Changing a nanobody against an actinomycete glutaredoxin

The surface that the nanobody came to cover on this glutaredoxin, a small redox protein from Actinomycetes, consists of a helix, the loop after it and a neighboring stretch of strand, close to the chain's N terminus. Every structure here, and every gain, loss or lack of change, was a computational estimate and not a measurement.

Target sequence: MAGEADEVRVYWRPGCPFCYALRLGLRLRRLPLPLRETNIWEDASAAGRVREITGGDETVPTVVVGSTTMVNPRPGAVVAAARSAC

Starting nanobody: QVQLQESGGGLVQPGGSLRLSCAASGRTDSITTASWFRQAPGKEREFVAVANLITGRLFYADSVQGRFTVSRDDAKNTVYLQMNSLKPEDTAVYYCAILKRLAEHVYHRYWGQGTQVTVSS

Backbone model:
């Protein structure tokens, strides 16, 4: 079914203030799905996947929950998406 | 709601060409990207190509670079995948997908049902 998810995937990079804020905000929340964080500077395939999502750039933080993709979201939006995808 | 319908698949000899179409219908506003994926039997679905419909930029997987081309016809809400120099390893079900913007920073991906491409001598 569209929208179902096994994880909350956060793509991030070193030196990105929005990434740090989001990752901290999510770690302080109770997510209904495992939180997986991927540093795209250490994983060329992950950088490629962000390009697939965004159509050519490596914009971070980018969060994928099932069929929902969020670019630079607030933690609350991620939690809501994760709850909808359970 | 957006509905995607792929067409144009079939059986072709190695070295041949096919052109896939992905027609979008329904609520097609705010589509930001259109992409192609494929899945061969027993393998995970893999990225093939993406078109950024806002900027016009195109990106391809290394395995198809130089052989496959994405184009579009905005009047028909249709995106195409031109596949040239086809090889047996290109055999797969090809899926069209789009990314639709639902809100500032929130996007939803919609998938088509797939079209079979078989490259065999």
């Amino acid at each position: 079914m569209a929208g179902e998810a096994d994880e909350v995937r956060v793509y991030w990079r070193p030196g990105c203030p929005f990434c740090y804020a989001l990752r901290l905000g999510l770690r302080l929340r109770r997510l209904p799905l495992p939180l997986r964080e991927t540093n795209i500077w250490e994983d060329a395939s992950a950088a490629g996947r962000v390009r697939e999502i965004t159509g050519g750039d490596e914009t971070v933080p980018t969060v994928v929950v099932g069929s929902t993709t969020m670019v630079n979201p607030r933690p609350g939006a991620v939690v809501a998406a994760a709850r909808s995808a359970c | 709601q957006v509905q995607l319908q792929e067409s144009g698949g079939g059986l072709v000899q190695p070295g041949g060409s096919l052109r896939l179409s992905c027609a979008a219908s329904g609520r097609t506003d705010s589509i930001t990207t259109a992409s192609w994926f494929r899945q061969a039997p027993g393998k995970e679905r893999e990225f093939v190509a993406v078109a950024n419909l806002i900027t016009g930029r195109l990106f391809y997987a290394d395995s198809v670079q130089g052989r496959f081309t994405v184009s579009r016809d905005d009047a028909k809400n249709t995106v195409y995948l031109q596949m040239n120099s086809l090889k047996p390893e290109d055999t797969a079900v090809y899926y069209c997908a789009i990314l639709k913007r639902l809100a500032e920073h929130v996007y939803h991906r919609y998938w088509g049902q797939g079209t079979q491409v078989t490259v065999s001598s």

Numbering runs sequentially along each chain, with no antibody scheme. Target residues are identified as such, and all others belong to the nanobody. Each candidate was built from the best design so far and compared with it.

The first candidate combined T33→H in CDR1 with V106→L and Y107→H in CDR3. The starting nanobody had no reliable placement on the target, so the old residues had no known partners. Predicted affinity fell. The candidate could not be placed reliably either, leaving no contacts to explain the result, and the start was retained.

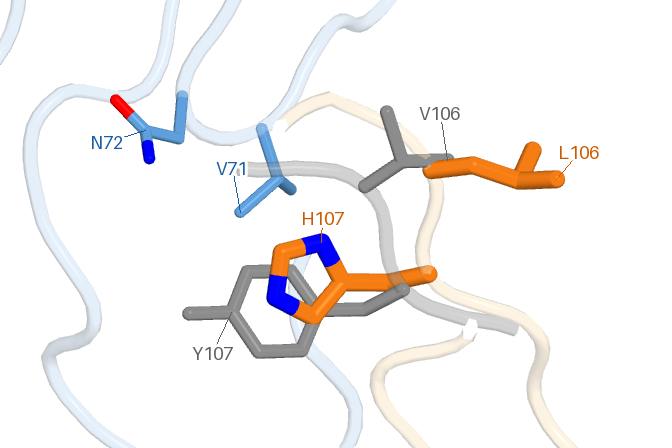
Y107→H and V106→L near target V71 and N72, with the old binder overlaid on the new pose; old side chains are gray, new ones orange and target residues blue. Each close-up shows one of several predicted models, with close polar atoms joined by dashes; the description keeps to bonds found in a majority of the models.

F59→S replaced an aromatic residue in CDR2 whose contacts were likewise unknown. This candidate scored above the start and became the best design so far. The nanobody now had a defined position, with S59 brushing target R51 and G56. A small polar side chain may fit beside the end of the helix more easily than a phenyl ring.

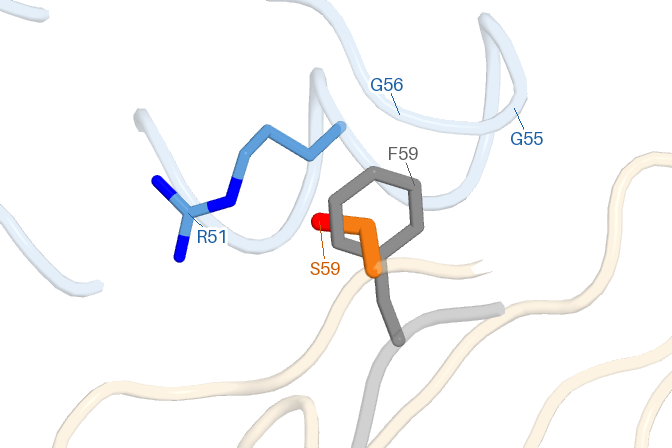
F59→S with target R51, G55 and G56.

In CDR3, H108 rested against target S67, and the next candidate made the substitution H108→Q. The modelled interaction got much weaker, and histidine stayed. The binding position became uncertain, so no new contacts could be read. The flat ring may have given support that a flexible amide could not supply in this version of the loop.

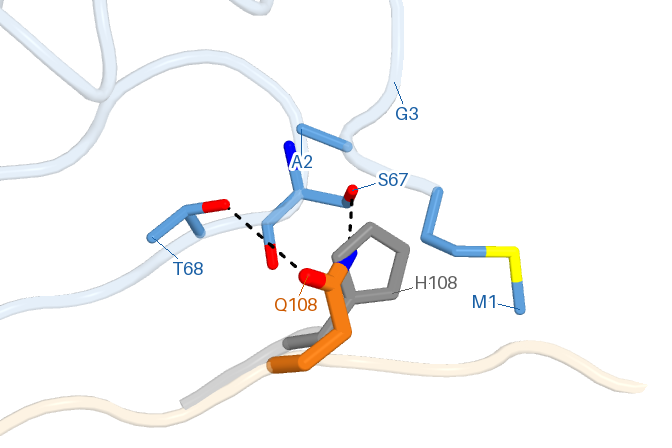
H108→Q with target M1, A2, G3, S67 and T68.

Y107→W enlarged the neighboring residue, whose backbone was hydrogen-bonded to that of target T69. It was predicted to destabilize the complex severely and was dropped. No dependable arrangement emerged. Tryptophan can make the same backbone bond, so its bulk was the likelier difficulty.

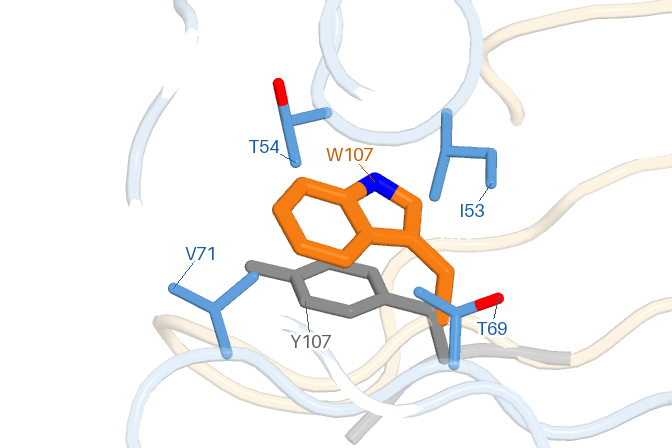
Y107→W with target I53, T54, T69 and V71.

T33→E, N52→T and R109→H came together. T33 had grazed target E52, I53 and G55, and N52 in CDR2 had lain against target G55. R109 in CDR3 had formed a salt bridge with target E52 and paired its backbone with target S67. Predicted affinity fell sharply, the placement became unreliable, and the set was discarded. Adding a negative charge near the target's glutamate while removing a positive one could be unfavorable, but the substitutions could not be judged separately.

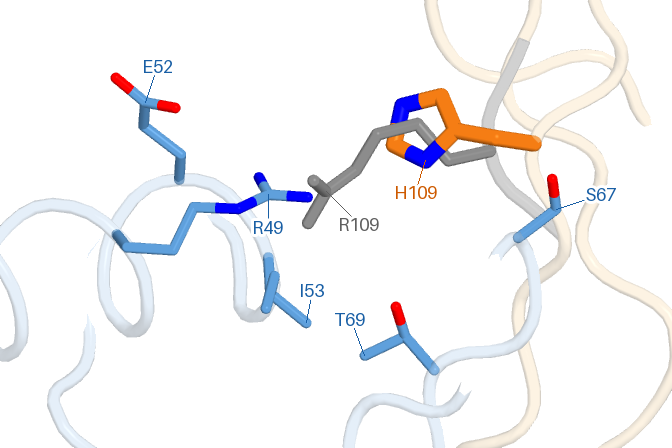
R109→H with target R49, E52, I53, S67 and T69.

V106→Y changed a compact CDR3 residue that lay against target M70. The candidate scored far below the best design so far and could not be positioned with confidence. Valine was kept. Its branched side chain favors an extended backbone, and a large ring may have been hard to fit alongside the target strand.

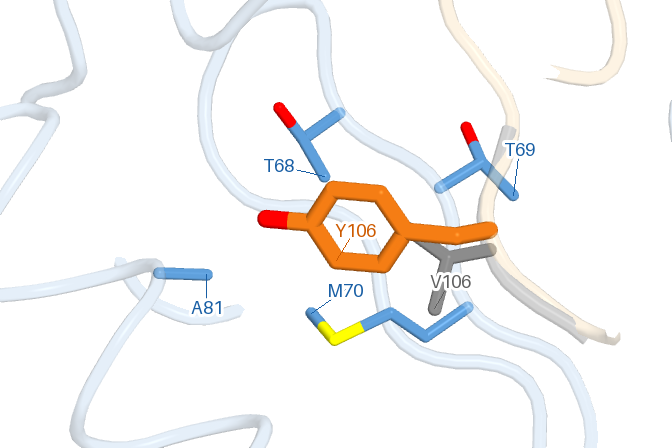
V106→Y with target T68, T69, M70 and A81.

Another candidate joined S30→G in CDR1 to Y107→G and R109→L. S30 had no consistent partner, Y107 had its backbone bond to target T69, and R109 engaged target E52 and S67. The modelled interaction got stronger, and all three were carried forward.

G30 still made no lasting contact. G107 kept the backbone pairing and added further hydrogen bonding to target T69. L109 gave up the salt bridge but held the backbone of target S67 and leaned on target T69, as L99 now did too. In the framework, R45 gained a hydrogen bond with target S45, while F47 lost touch with target E52. Removing the tyrosine may have let CDR3 settle against the strand, though this candidate alone could not assign the credit.

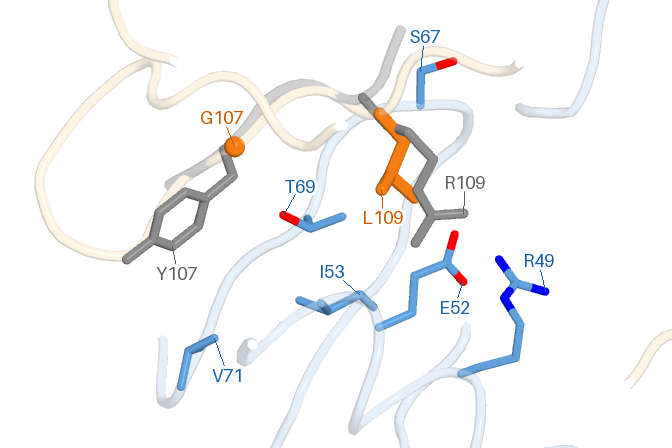
R109→L and Y107→G with target R49, E52, I53, S67, T69 and V71.

Y110→F removed the hydroxyl from a CDR3 residue with no regular target contact. Predicted affinity dropped steeply, no reliable complex was obtained, and tyrosine remained. The interface contacts did not explain this result.

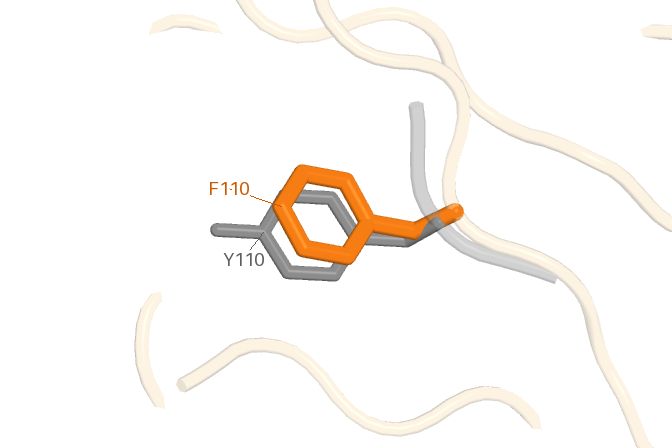
Y110→F overlaid on the earlier design's pose, with no target residue close enough to draw.

By this stage T33 was hydrogen-bonded to the backbone of target E52. The substitution T33→R was predicted to destabilize the complex greatly and was not kept. The nanobody's position became doubtful. Although arginine complements glutamate in charge, it may have been too long for a spot so near the target's main chain.

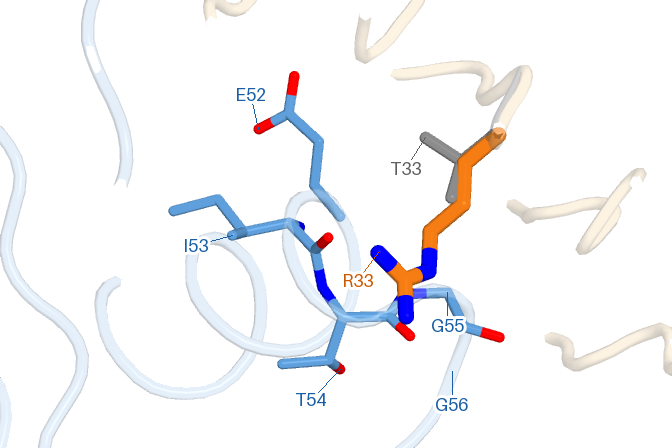
T33→R overlaid on the earlier design's pose, with target E52, I53, T54, G55 and G56.

V106→L, this time alone, lengthened the side chain touching target M70. The modelled interaction got far weaker, with no trustworthy placement, so valine stayed. Leucine and tyrosine had now both fared poorly here, suggesting that valine's size and shape mattered more than hydrophobicity alone.

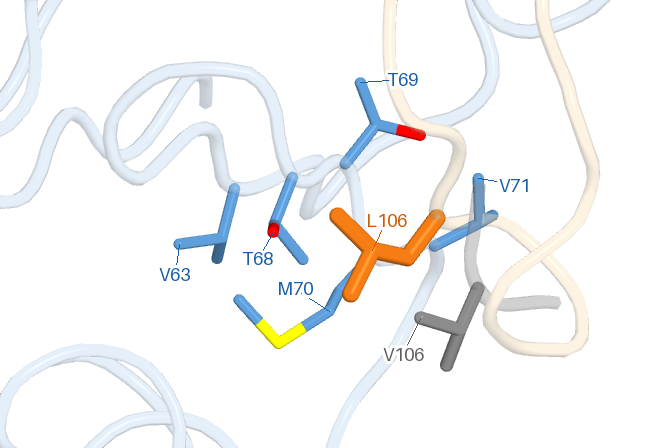
V106→L overlaid on the earlier design's pose, with target V63, T68, T69, M70 and V71.

S35→I in CDR1 was combined with V50→T and N52→Q in CDR2. S35 had sat against target E52, V50 had skimmed target R51, E52, G55 and G56, and N52 had contacted target G55. The candidate scored far below the best design so far and was set aside. Its binding position was unresolved. Larger side chains at 35 and 52 may have crowded the helix end, but no single substitution could be blamed.

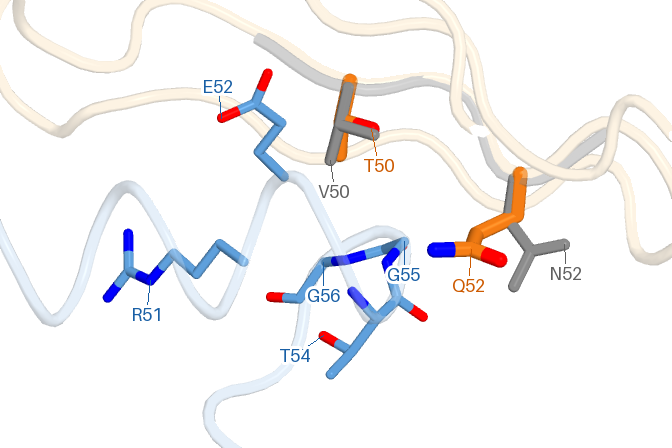
N52→Q and V50→T overlaid on the earlier design's pose, with target R51, E52, T54, G55 and G56.

L109→R put arginine back where leucine touched target T69 and paired with the backbone of target S67. Predicted affinity rose, making this the best design so far. The salt bridge to target E52 returned, and the backbone pairing held. S59 gained a hydrogen bond to target R51, F47 shifted from target R51 to E52, and R45 switched from target S45 to R49. Charge pairing probably served better than leucine's nonpolar contact, implying that the earlier three-part gain had come despite R109→L.

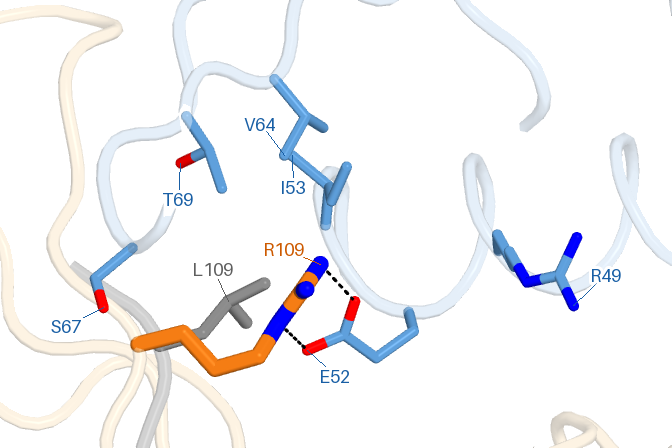
L109→R with target R49, E52, I53, V64, S67 and T69.

Next came R57→K and S59→G in CDR2, with H105→N in CDR3. R57 had lain against target G56 and hydrogen-bonded to its backbone, S59 had bonded to target R51, and H105 had both touched target V71 and paired with its backbone. The combination was predicted to destabilize the complex and was not adopted.

N105 preserved the contacts with target V71, but K57 touched target G56 without the hydrogen bond, and G59 had no stable partner. S35 gained a bond to target E52 as T33 lost its own. The missing CDR2 hydrogen bonds were a plausible cause, though neither substitution was tested alone.

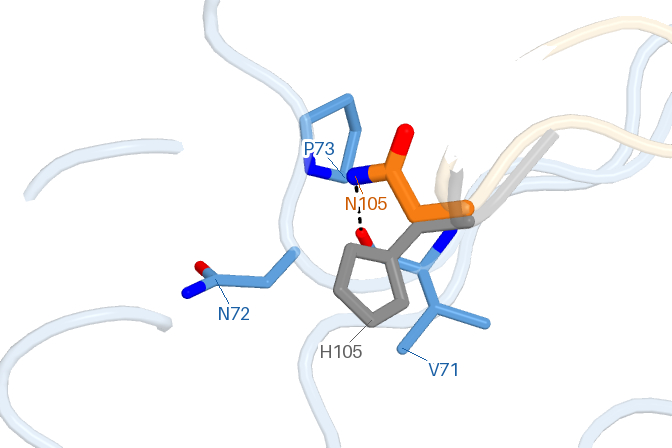
H105→N with target V71, N72 and P73.

H108→Q was tried again, with histidine still resting on target S67. Predicted affinity was essentially unchanged, and H108 was retained. Glutamine kept that contact and added hydrogen bonds to target S67 and the backbone of target M1, while framework F37 reached target R49. Exposed hydrogen bonds often gain little because they replace bonds to water. The same substitution had been very costly before G30 and G107 were present, so its effect apparently depended on the surrounding design.

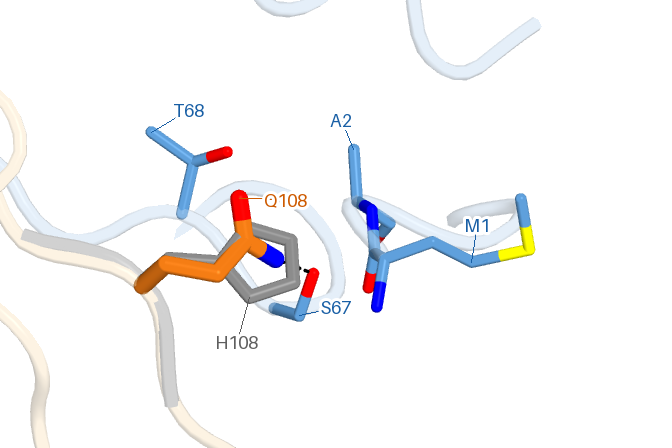
H108→Q with target M1, A2, S67 and T68.

G107→Y restored the original residue where glycine was hydrogen-bonded to target T69. The modelled interaction got much weaker, and glycine stayed. Tyrosine kept the backbone pairing and lay against target T69 and V71, but lost glycine's additional bonding. V50 and H105 gained contacts, whereas T33, R45 and N52 lost hydrogen bonds to target E52, R49 and G55, respectively. As with tryptophan, a ring here seemed to disturb the wider fit, which supported Y107→G as a source of the earlier gain.

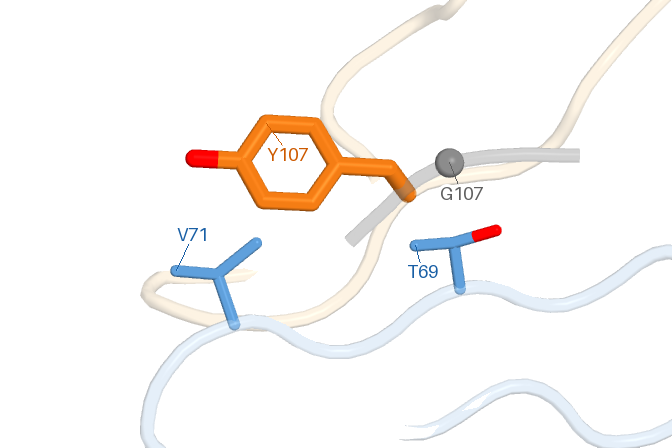
G107→Y with target T69 and V71.

T33→S removed a methyl group from the residue bonded to the backbone of target E52. This candidate scored far below the best design so far and was dropped. Serine kept the bond, yet F47 lost contact with target E52, Y60 with target R51, and V106 with target M70. Since both a smaller and a larger residue had done badly, threonine's shape may have helped position the nanobody.

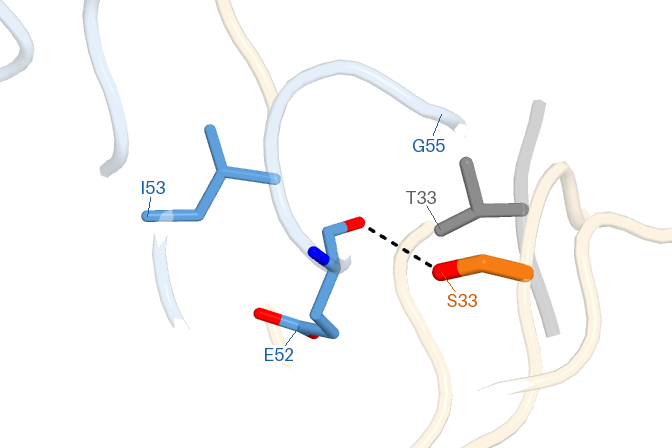
T33→S with target E52, I53 and G55.

R109→H, now on its own, replaced the arginine that bridged to target E52 and paired with target S67. Predicted affinity fell a long way, and arginine was kept. Histidine held the backbone pairing and still touched and hydrogen-bonded to target E52, but the salt bridge was gone. S35 and F37 gained contacts while T33, R45 and N52 lost some. Like leucine, a mostly neutral histidine appeared to be a poor replacement for a long, positively charged side chain.

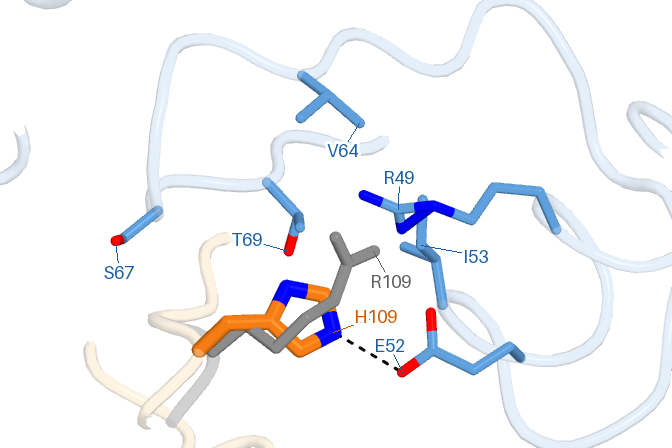
R109→H with target R49, E52, I53, V64, S67 and T69.

L99→I moved the branch point of a CDR3 side chain that contacted target I53 and T69. It was predicted to stabilize the complex and was carried forward. Isoleucine stayed against target I53 and traded target T69 for E52, perhaps fitting the helix more closely. T33 lost its hydrogen bond to target E52, another hint that this bond was not what made threonine valuable.

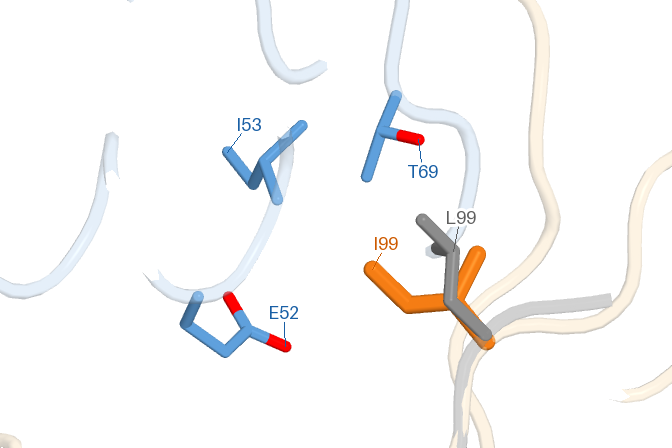
L99→I with target E52, I53 and T69.

That candidate was the best overall, carrying S30→G, F59→S, L99→I and Y107→G. It scored far above the start and had a confidently predicted interface, although whether it really binds is unknown.

Final nanobody: QVQLQESGGGLVQPGGSLRLSCAASGRTDGITTASWFRQAPGKEREFVAVANLITGRLSYADSVQGRFTVSRDDAKNTVYLQMNSLKPEDTAVYYCAIIKRLAEHVGHRYWGQGTQVTVSS

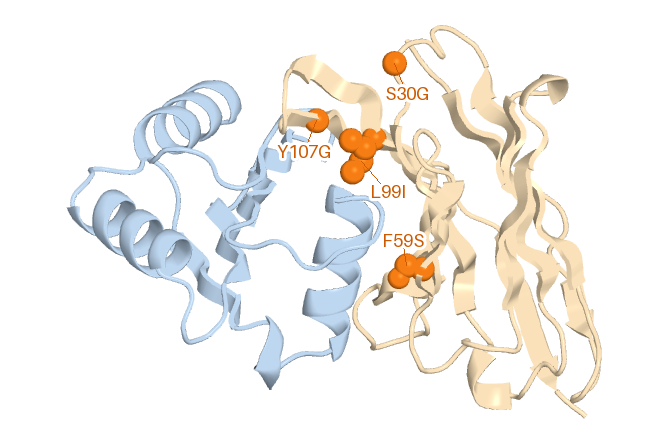
The whole final complex, with the target pale blue, the binder pale orange and side chains that differ from the start as orange spheres.

The predictions favor a binder whose CDR3 runs along the target strand, with the backbones of H105, G107 and R109 bonded to target V71, T69 and S67. They favor glycine at 107 and a compact valine at 106 against target M70, while 108 can accept histidine or, in some settings, glutamine. On the helix, target E52 is best met by arginine at 109, with F37, F47, V50 and I99 providing nonpolar surface around it and isoleucine also covering target I53. At the helix end and loop, the preferred arrangement is polar: a small serine at 59 and the Y60 backbone bond to target R51, while N52 and R57 bond to the backbones of target G55 and G56.

The predictions argue against aromatic bulk at 59 or 107, larger residues at 106, loss of the positive charge at 109, and even the conservative changes tried at T33 and Y110. Above all, they favor side chains that leave room for close backbone pairing over those that merely add contacts.